Client: A phenylalanine sits beside a histidine on a long, partly hydrophobic helix of my target, a bacterial cyclic nucleotide-binding domain-containing protein.

The target sequence is MDTVKALKQSPLFADFSDREIGSVVETARERSFAKGEKIIEEGAEGGRAFYVLLDGTAQARKGDIVLADFGPGDYFGEMALLLEDTPRTADVLATGDTHCLLITSWDLRALIKVHPRAGDKIMAELANRFHNNLMAELDSRLRSSDPAPGD

My starting 69-residue minibinder is SPKFIKVLKKLVEDFKKMAKKKGVPGEKVLFVFKSMDKAFKKYDDGEISPEELLQEIKDFVKKFLKKLQ

Backbone model:
């Protein structure tokens, strides 16, 4: 397992220097999950943390629907940082033995404060993901409000 | 402006365009749009952090989605 290599693969940390990556590794905690273990449970009250997958694989699911597959460098669970009082929107399951870096909202705020340039890039990536999720949700809701095909 | 602000402004623009394209009544969205613009001004004035700005935008989106139900 190469934590630095995995972090450099992540869109969140792609432009971080080695020193900035070192700060992430020192600040965050590592967690391990066995194959089949739920890392995030749909409907649970959100923790104030998200996960960066360092090694292994994971999968986001909503019921029987596979939403995404994750490998080293991918991240998930970040919406809990931004949507307090909102339940987790999907399950995330380890599909093999995994090692993750757990980053709390406090850890992220500290990293952004110390590294403003890198902080801007992290916030932009999070906003991009929010943008994509919002457009999909809004399209779905506004589609259901359209008139039925007329006669 | 920073990358974050540029992305977030595009998010709000796309949100406004989709609401207009789908014919959402102006009175339902006017408060939300004004609130979003106000949040950006607070950020520009240094009153709130980037994290707080994103949280406010998300909160206004959440309120809007509830009004669509």
């Amino acid at each position: 397992m190469d934590t630095v290599k995995a972090l450099k693969q992540s869109p969140l940390f792609a432009d971080f220097s080695d020193r900035e990556i070192g700060s992430v590794v020192e600040t965050a905690r590592e967690r391990s999950f066995a194959k089949g273990e739920k890392i995030i449970e749909e409907g649970a009250e959100g923790g104030r943390a998200f996960y960066v997958l360092l090694d292994g694989t994971a999968q986001a699911r909503k019921g029987d629907i596979v939403l995404a597959d994750f490998g080293p460098g991918d991240y998930f669970g970040e919406m809990a940082l931004l949507l307090e009082d909102t339940p987790r929107t999907a399950d995330v399951l380890a599909t093999g033995d995994t090692h993750c870096l757990l980053i709390t909202s406090w850890d992220l705020r500290a990293l952004i404060k110390v590294h403003p340039r890198a902080g801007d890039k992290i916030m932009a990536e999070l906003a991009n993901r929010f943008h994509n999720n919002l457009m999909a949700e809004l399209d779905s809701r506004l589609r259901s409000s359209d008139p039925a095909p007329g006669d | 402006s920073p990358k974050f602000i540029k992305v977030l402004k595009k998010l709000v623009e796309d949100f406004k365009k989709m609401a207009k394209k789908k014919g959402v009544p102006g009175e339902k969205v006017l408060f939300v749009f004004k609130s979003m613009d106000k949040a950006f001004k607070k950020y520009d004035d240094g009153e709130i952090s980037p994290e707080e700005l994103l949280q406010e935008i998300k909160d206004f989106v959440k309120k809007f989605l509830k009004k669509l139900q």

Consultant: Those are the target's F130 and H131, and the binder lays its first and third helices along that stretch. All structures and outcomes here are predicted, not measured.

Client: Are the binder edits L11->F and L68->V likely to harm binding?

Consultant: Yes, likely harmful. L11 rests against target F130, H131 and L134, and L68 against target L142. The variant has no reliable placement, so crowding at 11 or lost reach at 68 is conjecture.

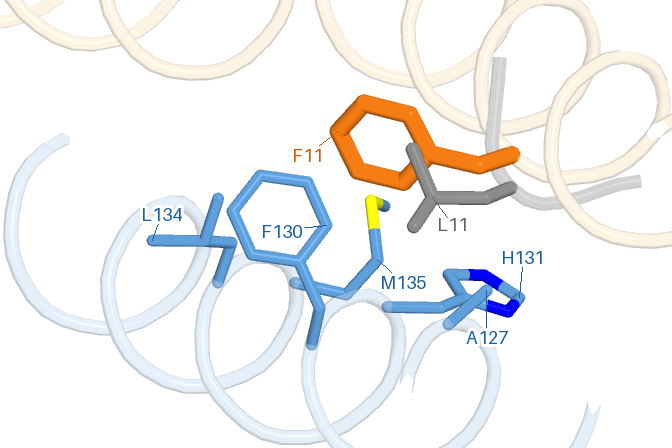
L11->F near target F130, H131 and L134, with old side chains gray, new ones orange and target residues blue. Only one of the repeated predictions is pictured each time, with dashes for its possible hydrogen bonds; the text counts only contacts that most of the models share.

Client: Assume K3->M and K22->W are introduced. Is binding predicted to drop?

Consultant: Yes, predicted to drop. K3 touches target D120, and K22 forms a salt bridge with target D139. Both charges disappear, but without a dependable pose the cause is unclear.

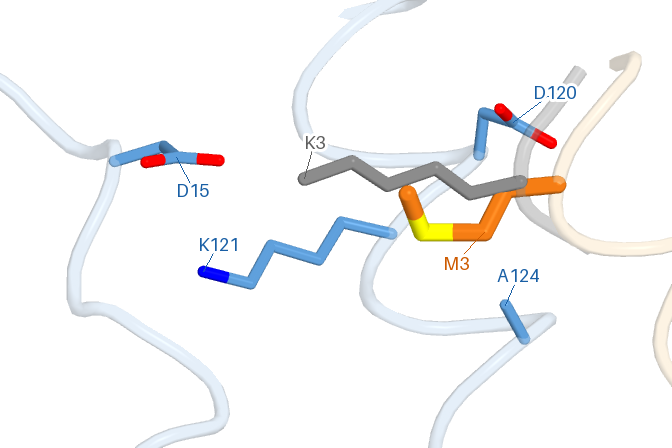
K3->M near target D120, K121 and A124.

Client: Is D14->H with K22->R a downgrade from the baseline?

Consultant: Yes, a large predicted downgrade. D14 hydrogen-bonds to target H131, and arginine keeps the charge at 22. The variant's placement is uncertain, and the old contacts don't explain so steep a fall.

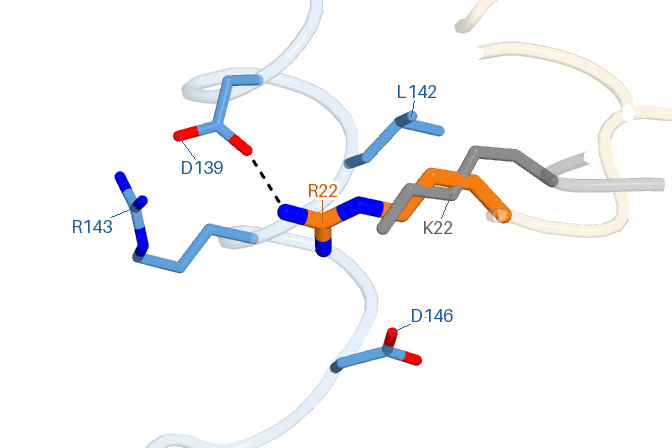
K22->R near target D139, L142 and D146.

Client: Is M18->N with P50->L bad news for binding?

Consultant: Yes, very bad news in the prediction. M18 lies against target L138, and P50 against target M123. No trustworthy pose emerges, though short, polar asparagine may cover the leucine poorly.

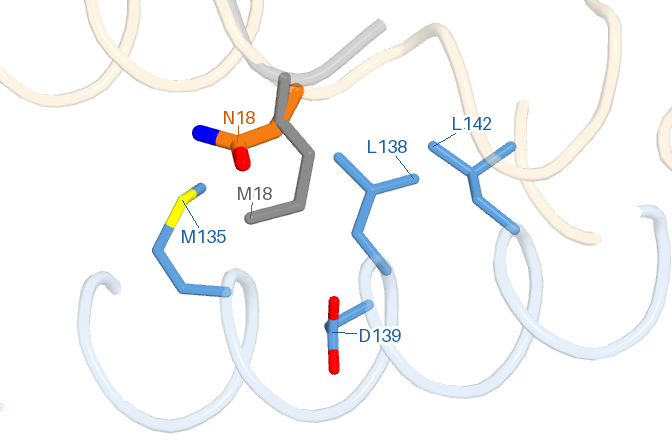
M18->N near target M135, L138 and D139, with the variant laid onto the earlier design's pose.

Client: Can L11->I with D14->N be regarded as beneficial?

Consultant: No, it is predicted to be strongly detrimental. Both original residues meet target H131. The edits alter branching and remove a charge, but the variant docks too uncertainly to show which matters.

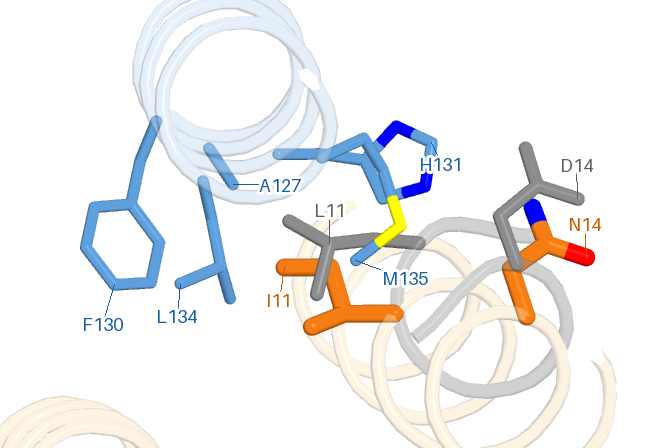
L11->I and D14->N near target F130, H131 and M135.

Client: Would F15->G with P50->K be a gain or a loss?

Consultant: A large predicted loss, with no convincing pose. Glycine removes the ring covering target L134 and L138 and tends to loosen helices. That is a plausible cause, although lysine beside target M123 could contribute.

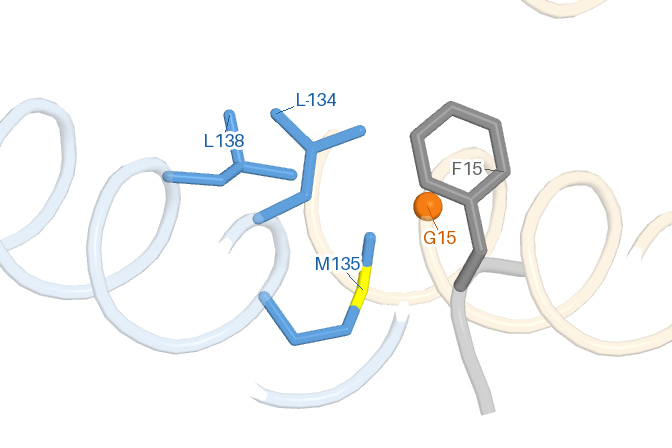
F15->G near target L134, M135 and L138.

Client: Are V7->E and A19->D likely to be harmful?

Consultant: Yes, likely very harmful. V7 sits against target A127 and N128, while A19 grazes target L142. The new arrangement is unresolved, but acids may be costly beside these largely nonpolar surfaces.

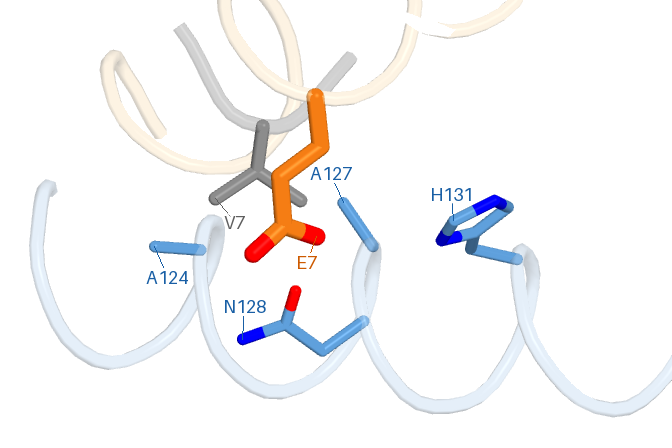
V7->E near target A124, A127 and N128, with the variant laid onto the earlier design's pose.

Client: With F4->Y and L11->M, is binding predicted to drop?

Consultant: Yes, predicted to drop. F4 nestles against target M123 and A127, where an added hydroxyl might fit poorly. Methionine also reshapes the side chain facing target F130, and no firm pose separates these possibilities.

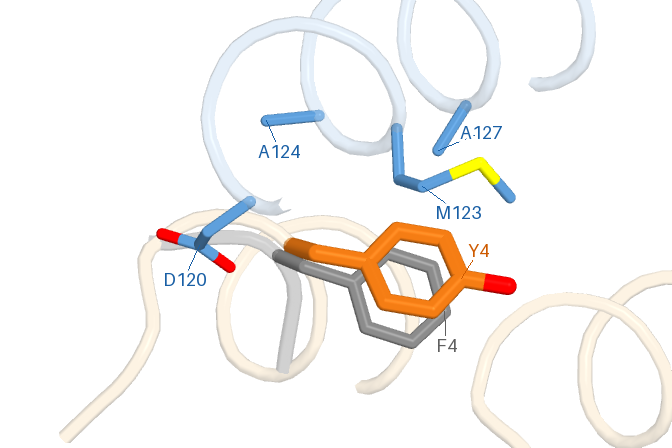
F4->Y near target D120, M123 and A127.

Client: Should L11->V with V61->A count as a downgrade?

Consultant: No, a predicted upgrade, and the new baseline. V11 keeps target F130 and H131 but gives up L134, while A61 keeps target L134 but gives up F130. Smaller side chains may let the helices settle better, though neither edit is isolated.

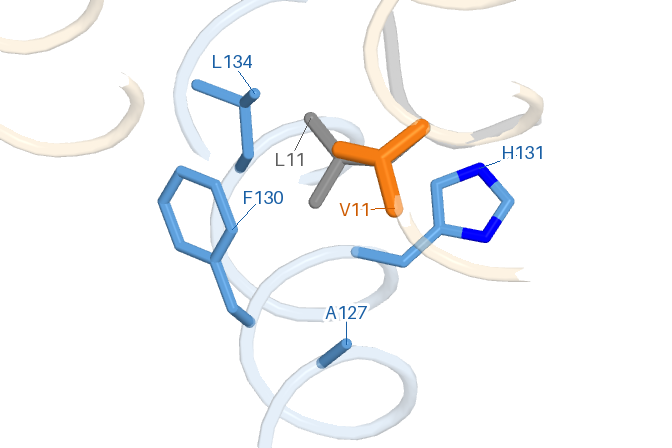
L11->V near target F130, H131 and L134.

Client: Is E51->I with Q55->G bad news?

Consultant: No, the prediction is good news, and both edits carry forward. E51 rests only on target M123, whereas I51 also reaches target L108, R109 and I112, a mostly greasy patch that plausibly suits isoleucine. G55 gives up a hydrogen bond to the backbone of target L82. Elsewhere, binder L54 and K58 gain target L126 and M79 respectively, while binder F64 leaves target L138.

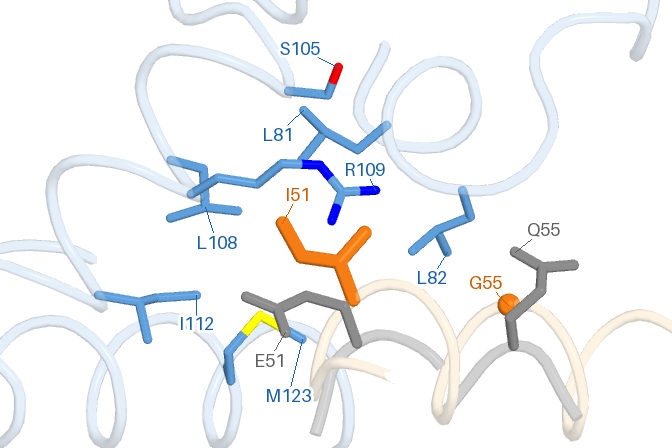
E51->I and Q55->G near target L82, L108, R109, I112 and M123.

Client: Can S1->M with K22->Y be regarded as beneficial?

Consultant: No, it is predicted to be inconsequential, so the baseline stays. M1 gains packing on target G119, D120 and M123. Y22 trades a salt bridge, in this baseline with target D146, for a hydrogen bond to the backbone of target R141. Binder V24 and L68 lose target L142, so the changes may cancel.

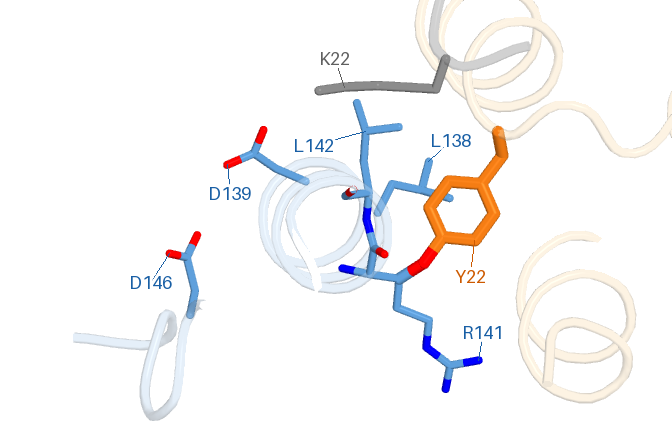
K22->Y near target R141, L142 and D146.

Client: Would V7->T with L54->N be a gain or a loss?

Consultant: A large predicted loss. L54 sits among target L82, M123 and L126, and V7 against target A127. No credible pose remains, perhaps because both edits put polar groups into hydrophobic packing.

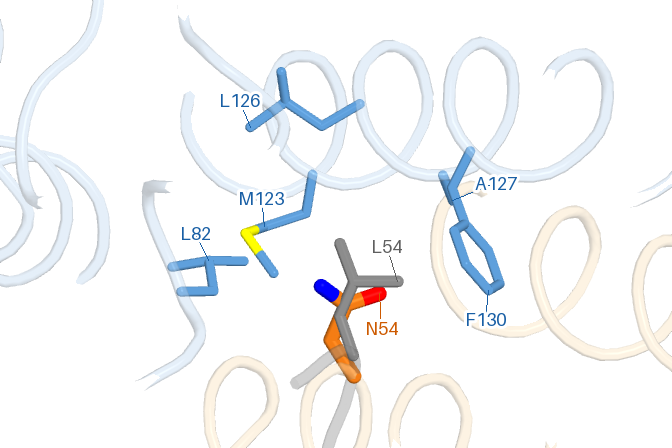
L54->N near target L82, M123 and L126.

Client: Are D14->V and K62->D likely to be harmful?

Consultant: No, likely neutral, and the baseline stands. V14 loses the hydrogen bond to target H131 but still contacts it and M135, suggesting that bond is dispensable here. Position 62 merely shifts from brushing target T86 to brushing L83, and binder L54 picks up target F130.

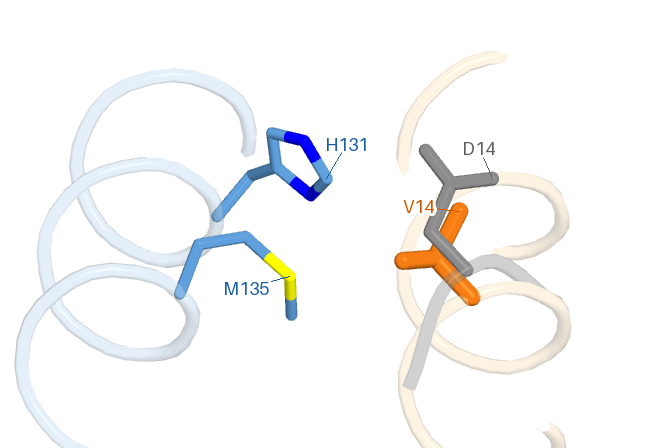
D14->V near target H131 and M135.

Client: Assume M18->R and K58->M. Is binding predicted to drop?

Consultant: No, it's predicted to rise, making this variant the baseline. R18 keeps target L138, adds M135 and turns contact with D139 into a salt bridge. M58 retains target M79, L82 and F130 and adds L83, placing an uncharged chain among hydrophobic neighbors. Either edit could be responsible. Binder F64 also regains target L138, while V24 loses target L142.

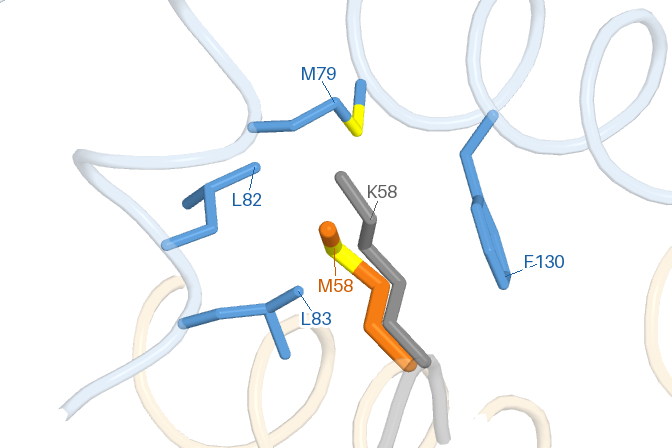
K58->M near target M79, L82, L83 and F130.

Client: Is P2->S with K3->L a downgrade?

Consultant: No, a lateral move in the prediction, and it isn't kept. S2 hydrogen-bonds to target D120, which proline only skims. L3 shifts its packing from target D120 to A124 but keeps the backbone hydrogen bond to D120, which apparently doesn't require lysine.

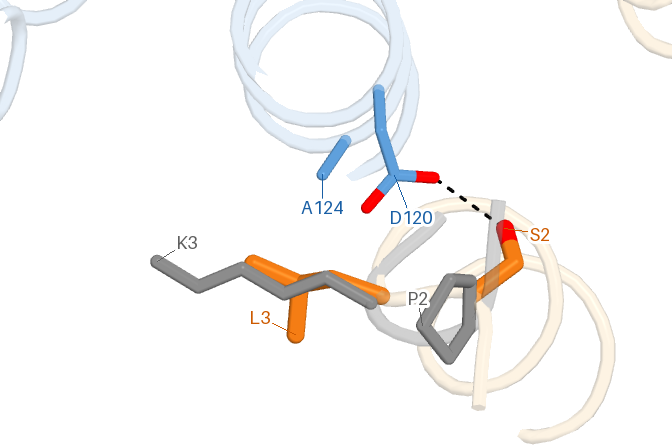
K3->L and P2->S near target D120 and A124.

Client: Is P50->D with D59->R bad news?

Consultant: No, neither good nor bad as modelled, so the baseline holds. D50 touches target M123 as proline does, and position 59 stays at the fringe of target L83. Binder S1 gains contact with target D120, while S49 loses its hydrogen bond to target R109.

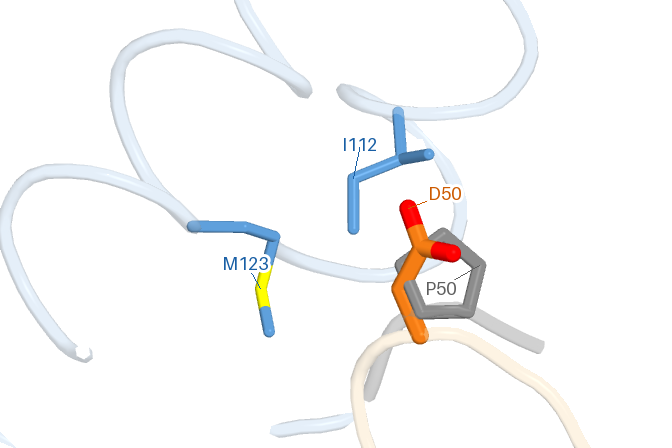
P50->D near target I112 and M123.

Client: Which design is best overall?

Consultant: The one carrying L11->V, V61->A, E51->I, Q55->G, M18->R and K58->M. It is predicted to be far better than the start, with a confidently modelled interface.

Its sequence is SPKFIKVLKKVVEDFKKRAKKKGVPGEKVLFVFKSMDKAFKKYDDGEISPIELLGEIMDFAKKFLKKLQ

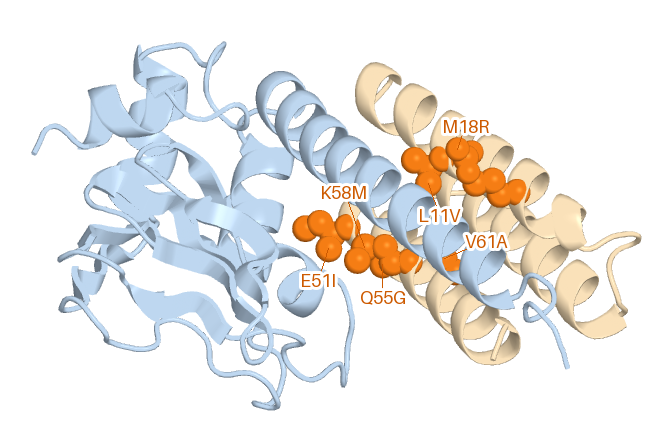
The whole final complex, target pale blue and binder pale orange, with side chains that differ from the start as orange spheres.

Client: What does this target want from a binder?

Consultant: The predictions favor a hydrophobic face along its long helix: binder F4 and V7 at target A127, compact V11 and A61 around target F130 and L134, and F15, F64 and L65 at target L138. Binder I51, L54 and M58 extend that face toward target I112, L82 and M79. At 18 they favor arginine, long enough to cover target L138 and pair with D139.

Binder positions 1 to 3, 14, 22, 50, 59 and 62 tolerate some substitutions without predicted gain, though 3, 14, 22 and 50 also figure in losing variants. The predictions argue against polar residues at 7 and 54, asparagine at 18, glycine at 15 and larger side chains at 4 and 11. Because the edits come in pairs, each single-position preference remains an inference.